# A nanobody on the strands and helix of a RatA family toxin

The surface covered here spans neighbouring strands, their adjoining loops and part of a helix. It belongs to a RatA family toxin from a type II toxin-antitoxin system of Gammaproteobacteria, and the binder is a nanobody. All structures and binding outcomes are computed, not measured.

Target: MANVSKSILVPYSSQQMFDLVDDVDSYKEFLPWCSKSEVLSIEGSEMVARLSISKGRVKNSFTTSNRRVESSCIEMNLVDGPFSHLHGAWRFERLDDFACTVSLNLEYEYSNSIVKKVFGVVFGHIMNSIVNAFVKRAGEVYD

Starting nanobody: QVQLVESGGGLVQPGRSLRLSCAASGYTKHIKAMAWYRQAPGKQRELVASIVGSRYTLYADSVKGRFTISRDNGKNTVYLQMNSLKPEDTAVYYCNVIVYDYWGQGTQVTVSS

Folding the sequences together gives this model.
Amino acid sequence: MANVSKSILVPYSSQQMFDLVDDVDSYKEFLPWCSKSEVLSIEGSEMVARLSISKGRVKNSFTTSNRRVESSCIEMNLVDGPFSHLHGAWRFERLDDFACTVSLNLEYEYSNSIVKKVFGVVFGHIMNSIVNAFVKRAGEVYD
Amino acid sequence: QVQLVESGGGLVQPGRSLRLSCAASGYTKHIKAMAWYRQAPGKQRELVASIVGSRYTLYADSVKGRFTISRDNGKNTVYLQMNSLKPEDTAVYYCNVIVYDYWGQGTQVTVSS
Repeated sequence: MANVSKSILVPYSSQQMFDLVDDVDSYKEFLPWCSKSEVLSIEGSEMVARLSISKGRVKNSFTTSNRRVESSCIEMNLVDGPFSHLHGAWRFERLDDFACTVSLNLEYEYSNSIVKKVFGVVFGHIMNSIVNAFVKRAGEVYD
Repeated sequence: QVQLVESGGGLVQPGRSLRLSCAASGYTKHIKAMAWYRQAPGKQRELVASIVGSRYTLYADSVKGRFTISRDNGKNTVYLQMNSLKPEDTAVYYCNVIVYDYWGQGTQVTVSS
């Protein structure tokens, strides 16, 4: 069982940060590990999205179902991928019109020891750095 | 360009206090948020505390209640008051301008008897 729990205070609104994280199609533009990012379907608050990771010779992909609460939360559940389970949430806690707290909490387990050995180091590094990557992107988009 | 200079590190005994300072200079008029990170040997750099403006603050659970981040209004200096220091706080402490990839060179804090 692996866990990621990251929080950061940012000078952007909760809506601004929600919009960045919800815009899965744009991930391939600014996340260097992301070789492909696509929205497979949207129905109401539910989005199904697929991310492909490529770093060095390590390649893998996974699909999540994302349940969204506008400006507030994106809850992710595994649909398919190299995990026996994966669940997590992005949360955007409003402080005022110009600031929020961005949090990522993620819990997952790799589907087997080979996946853990080969893919797990890359995925762990990615998830521990991903909150900062979106904060940097916010500066590029909103400043 | 922004330059960040950390100061105030040193060797202290457990239970004592240190105050870190980080001065930003250069093109600083757009700096809205600053943070302290730390990195212990063999570990990844981790967020310790952050501040937006001079009033909104966030702390890592491991330092909550012991550390205080502050910033003077209109100044580009951020402080980290570190009380009740533990050996686990031993690390290089880095100042960072949130949103931008501006980092200082770091200041060593060592907590040991």

Numbering runs sequentially along each chain, not by an antibody scheme. Every change is in the binder, and each mutant is built on and compared with the current lead, initially the starting nanobody.

## Around the target's Leu9 and Pro11

I'd call lysine 32 to methionine with serine 50 to isoleucine a heavy loser for predicted binding. Lys32 in CDR1 rests on the target's Pro11, while Ser50 in CDR2 grazes its Leu9. The mutant has no reliable placement, so contacts cannot show which change is responsible.

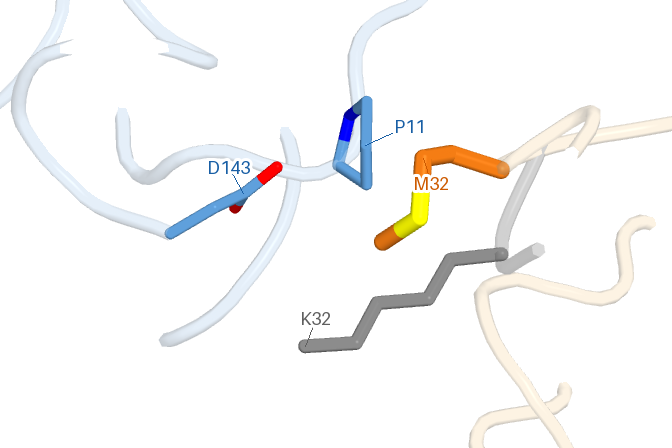
Lysine 32 to methionine near the target's Pro11 and Asp143, with the old side chain gray, the new one orange and target residues blue. Here and below, any dashes link polar atoms that lie close in one sampled model; only those that persist from model to model count as bonds in the text.

Isoleucine 98 to valine with tyrosine 100 to lysine, both in CDR3: predicted binding is flat against the current lead. Val98 brushes the target's Ile8, Leu9 and Val135 just as isoleucine does. Lys100 loses tyrosine's hydrogen bond to the target's Asp143, suggesting that this bond is dispensable here.

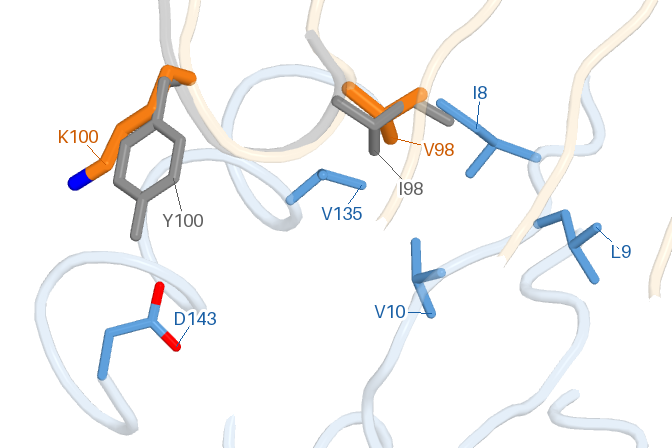
Isoleucine 98 to valine and tyrosine 100 to lysine, with the target's Ile8, Leu9, Val10, Val135 and Asp143.

With serine 50 to threonine and tyrosine 56 to threonine, the binder likely ranks below the current lead. Tyr56 in CDR2 lies against the target's Leu9, Leu95, Asp96 and Ala99 and hydrogen-bonds to Asp96. Threonine is probably too short to cover that patch, though the mutant's position is too uncertain to confirm this.

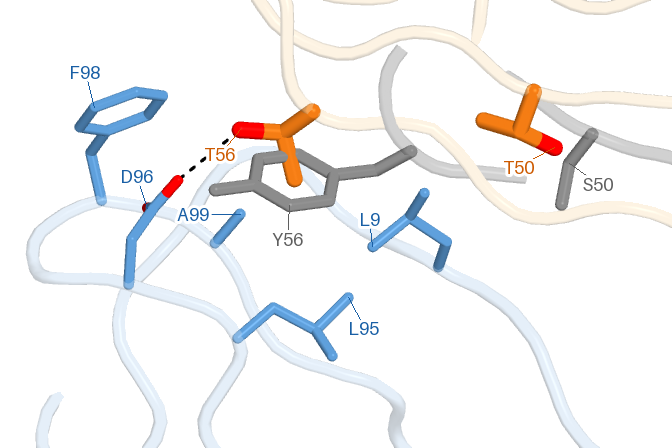
Tyrosine 56 to threonine and serine 50 to threonine, with the target's Leu9, Leu95, Asp96, Phe98 and Ala99.

## CDR2 and the target's Leu95 to Ala99 turn

Histidine 30 to glutamate with glycine 53 to arginine: likely a better binder than the current lead. Position 30 has no lasting target contact either way. Arg53 reaches a backbone hydrogen bond with the target's Phe98, where glycine makes no steady contact. That bond may explain the gain, but the changes are not separated. Both carry forward.

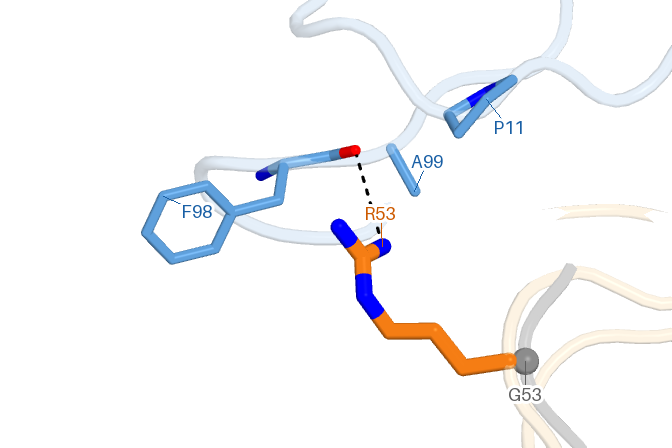
Glycine 53 to arginine beside the target's Pro11, Phe98 and Ala99.

For serine 50 to proline with tyrosine 56 to threonine, the predicted binding outlook is strongly negative. No dependable pose emerges. The lost Tyr56 also hydrogen-bonds to the target's Leu95 backbone in the current lead, and proline, lacking a backbone NH, may disturb the binder's strand near the target's Leu9.

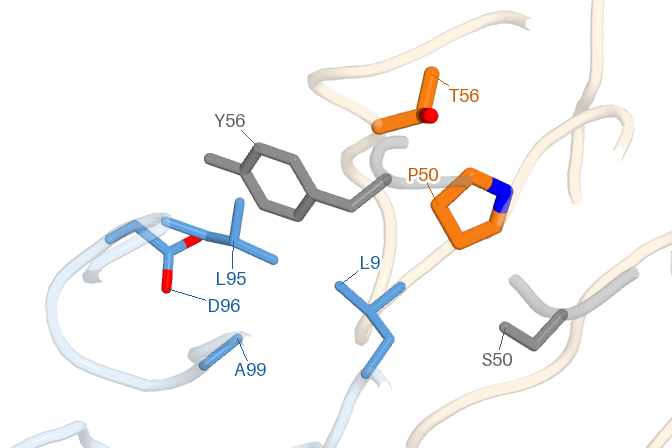
Tyrosine 56 to threonine and serine 50 to proline, with the target's Leu9, Leu95, Asp96 and Ala99.

I'd call arginine 53 to tyrosine with tyrosine 100 to lysine neutral for predicted binding. Tyr53 keeps the bond to the target's Phe98 backbone, adds one to the Pro11 backbone, and leans on Pro11, Phe98 and Ala99. Lys100 only skims the target's Asp143, losing the hydrogen bond. The effects may cancel, or both may be small. The lead stays.

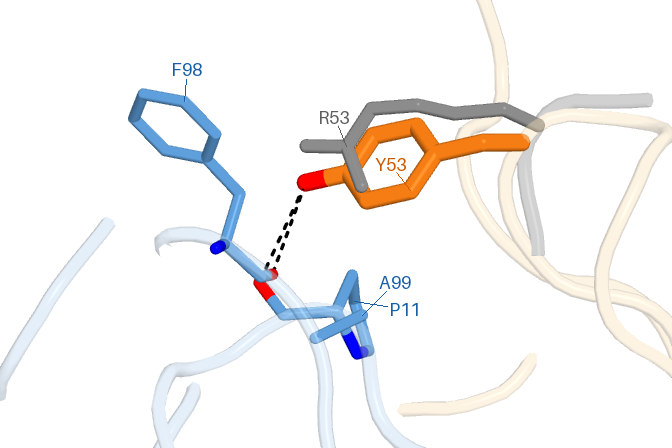
Arginine 53 to tyrosine beside the target's Pro11, Phe98 and Ala99.

Alanine 33 to methionine with tyrosine 56 to isoleucine: predicted binding is far down on the current lead. Ala33 sits against the target's Pro11, where methionine may not fit, and branched isoleucine lacks the flat face that Tyr56 offers the Leu95 patch. Without a trustworthy pose, both explanations remain guesses.

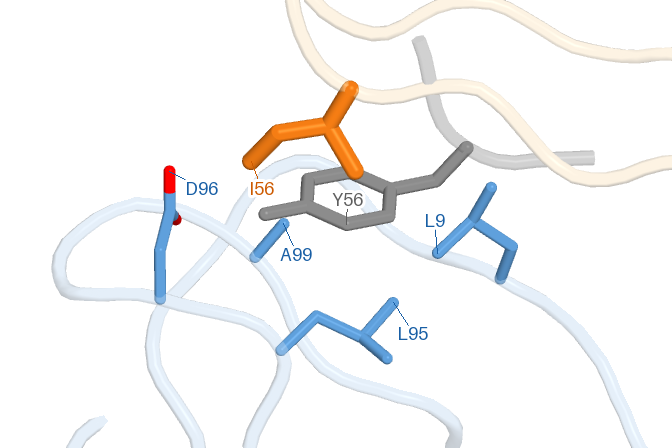
Tyrosine 56 to isoleucine, with the target's Leu9, Leu95, Asp96 and Ala99.

With valine 52 to proline and tyrosine 56 to leucine, the binder likely ranks far below the current lead. Val52 nestles against the target's Leu9, Val10 and Pro11, so this mutant alters two central packing residues together, and it cannot be placed reliably. Proline may distort CDR2, and leucine may be a poor substitute for a ring.

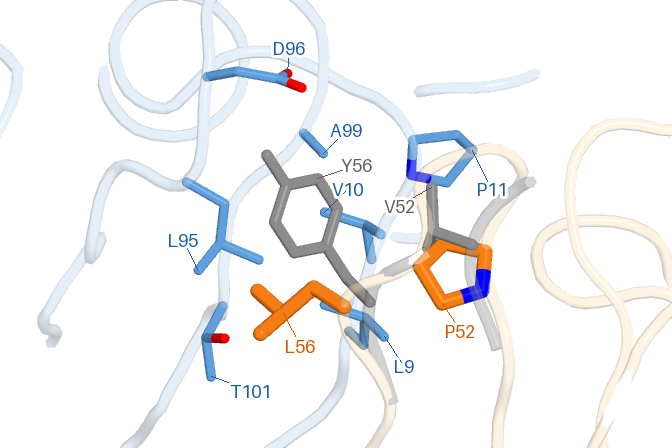
Tyrosine 56 to leucine and valine 52 to proline, laid onto the earlier design's pose near the target's Leu9, Val10, Pro11, Leu95 and Asp96.

## The target's helix and adjacent strand

Serine 54 to aspartate with valine 99 to glycine: likely a better binder than the current lead. Position 54 stays off the target. Val99 presses on the target's Pro11 and Tyr12, whereas Gly99 lightly meets Tyr12 and the helix residues Val135, Lys136 and Gly139. The binder's Asp101 now packs against Lys136. Less bulk may let CDR3 settle toward the helix, though Asp54 could also contribute. Both changes carry forward.

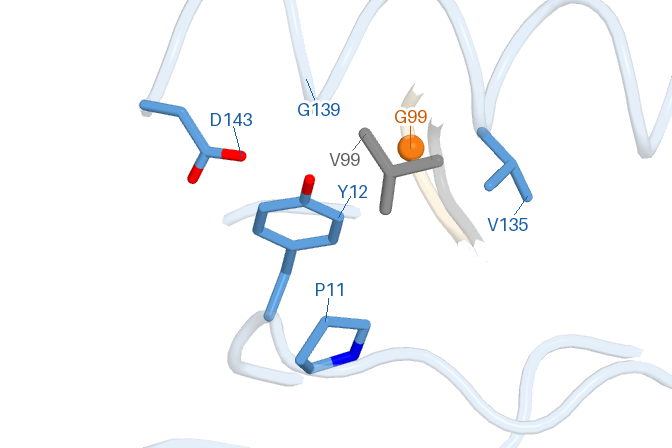
Valine 99 to glycine among the target's Pro11, Tyr12, Val135, Gly139 and Asp143.

For isoleucine 51 to leucine with tyrosine 56 to isoleucine, the predicted binding outlook is strongly negative. Leu51 loses a faint contact with the target's Leu9. Ile56 keeps only Leu9, giving up the packing and hydrogen bonds at the target's turn. The binder's Val52, Leu58 and Asp101 also lose the target's Val10, Ile8 and Lys136, respectively. Arg53 gains contacts with the target's Pro11 and Phe98, apparently too little to compensate.

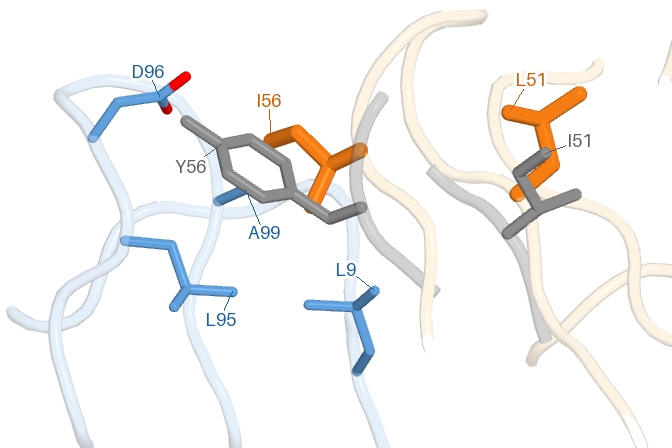
Tyrosine 56 to isoleucine and isoleucine 51 to leucine, with the target's Leu9, Leu95, Asp96 and Ala99.

I'd call leucine 58 to phenylalanine with tyrosine 100 to lysine a loser for predicted binding. Leu58 lies along the target's Ser7, Ile8 and Leu9, but Phe58 holds only Leu9. Lys100 turns the hydrogen bond with the target's Asp143 into a salt bridge. Since Lys100 appears earlier in neutral mutants, the ring's poorer fit at 58 is the likelier cause.

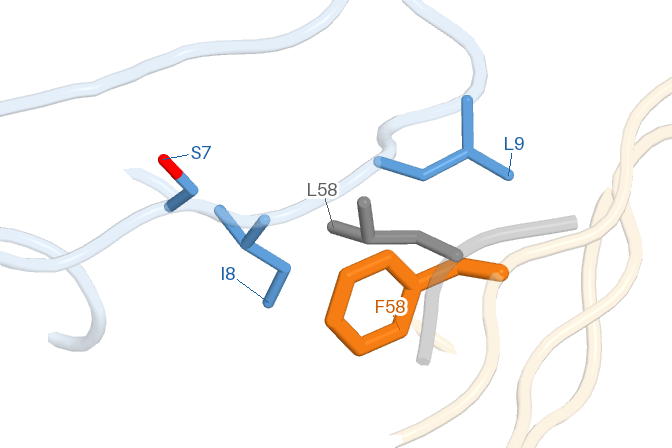
Leucine 58 to phenylalanine along the target's Ser7, Ile8 and Leu9.

## The target's Asp96 and Tyr12 regions

Arginine 53 to serine with tyrosine 56 to asparagine: predicted binding is far down on the current lead. Arg53 by now forms a salt bridge with the target's Asp96, which Tyr56 also contacts. Small polar residues plausibly replace neither the charge nor the ring, and the mutant finds no convincing pose.

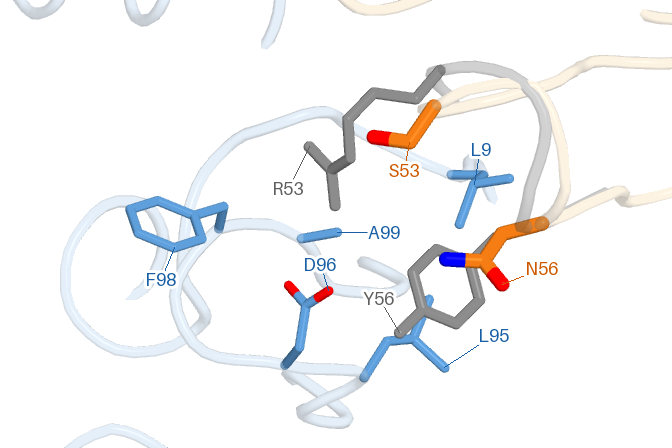
Tyrosine 56 to asparagine and arginine 53 to serine, laid onto the earlier design's pose near the target's Leu9, Leu95, Asp96 and Phe98.

With tyrosine 56 to phenylalanine and glycine 99 to alanine, the binder likely ranks above the current lead. Phe56 keeps the packing on the target's Leu9, Leu95, Asp96 and Ala99 without the hydrogen bonds, suggesting that the ring matters more than the hydroxyl. The binder's new Ala99 firms up glycine's light contacts with the target's Tyr12 and Val135. Either change could supply the gain, and both carry forward.

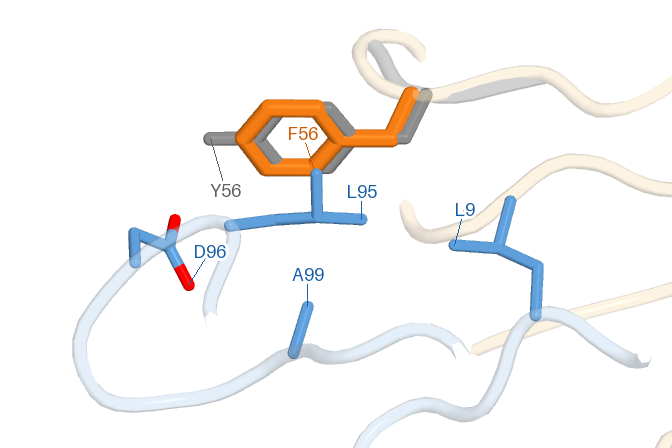
Tyrosine 56 to phenylalanine against the target's Leu9, Leu95, Asp96 and Ala99.

Alanine 99 to glycine with tyrosine 100 to glycine: likely a poorer binder than the current lead. Gly99 returns to grazing the target's Tyr12 and helix, and Gly100 loses both packing and a hydrogen bond with the target's Asp143. Adjacent glycines may also make CDR3 too flexible.

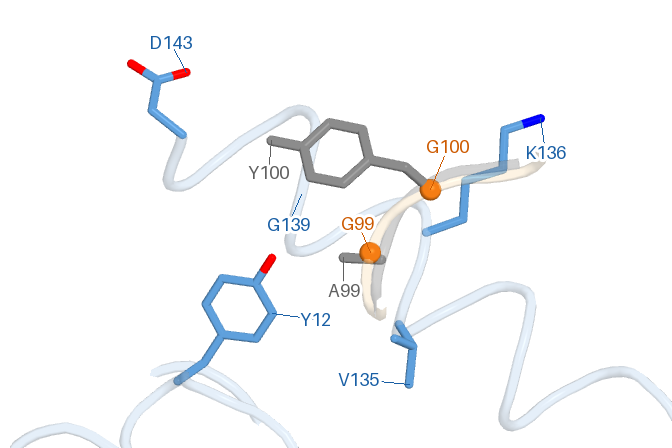
Alanine 99 to glycine and tyrosine 100 to glycine, with the target's Tyr12, Val135, Lys136, Gly139 and Asp143.

For phenylalanine 56 to tyrosine with isoleucine 98 to leucine, the predicted binding outlook is negative. Tyr56 restores hydrogen bonds to the target's Leu95 backbone and Asp96, and Leu98 turns light contacts with the target's Val10 and Val135 into packing. The binder's Lys29 also reaches the target's Asp143. However, Arg53 trades its Asp96 salt bridge for a bond to the target's Phe98 backbone, and Leu58 leaves the target's Ser7. These losses may outweigh the gains, but neither change is isolated.

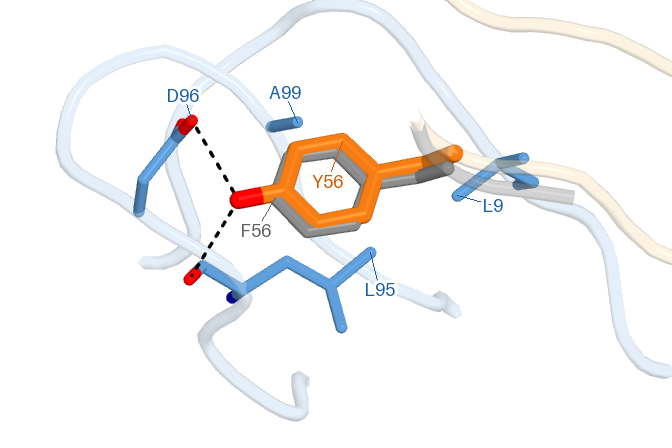
Phenylalanine 56 to tyrosine against the target's Leu9, Leu95, Asp96 and Ala99.

## The whole interface

The best design differs from the start by Glu30, Arg53, Asp54, Phe56 and Ala99. It is predicted to bind far better, with moderate confidence in the modelled interface.

Final nanobody: QVQLVESGGGLVQPGRSLRLSCAASGYTKEIKAMAWYRQAPGKQRELVASIVRDRFTLYADSVKGRFTISRDNGKNTVYLQMNSLKPEDTAVYYCNVIAYDYWGQGTQVTVSS

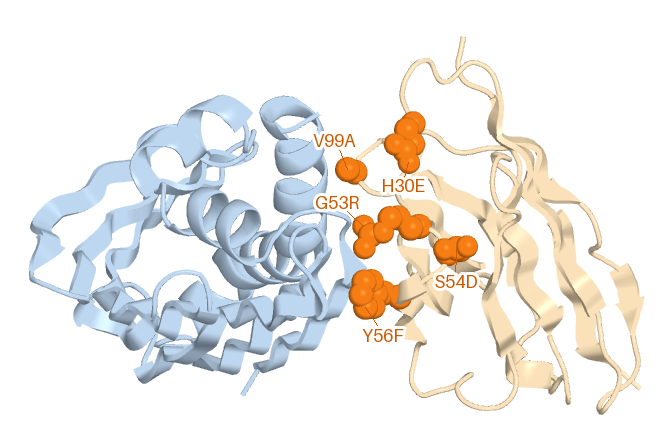
The final complex, with the target pale blue, the binder pale orange and side chains that differ from the start as orange spheres.

The predictions favor nonpolar cover for the target's Ser7 to Pro11 stretch, supplied by the binder's Ala33, Val52 and Leu58. They favor an aromatic ring at binder position 56, over the target's Leu9, Leu95, Asp96 and Ala99, with no need for a hydroxyl. At position 99 they favor a small side chain against the target's Tyr12 and Val135.

Charged and polar partners complete the final model. The binder's Arg53 and Arg55 pair with the target's Asp96, while its Lys32 and Tyr100 engage Asp143. Tyrosine at 53 and lysine at 100 appear tolerated.

Above all, the predictions argue against removing the ring at 56: every such mutant falls behind, although each carries a second change. With the same caveat, they disfavor proline at 50 or 52, methionine at 32 or 33, phenylalanine at 58, and paired glycines at 99 and 100.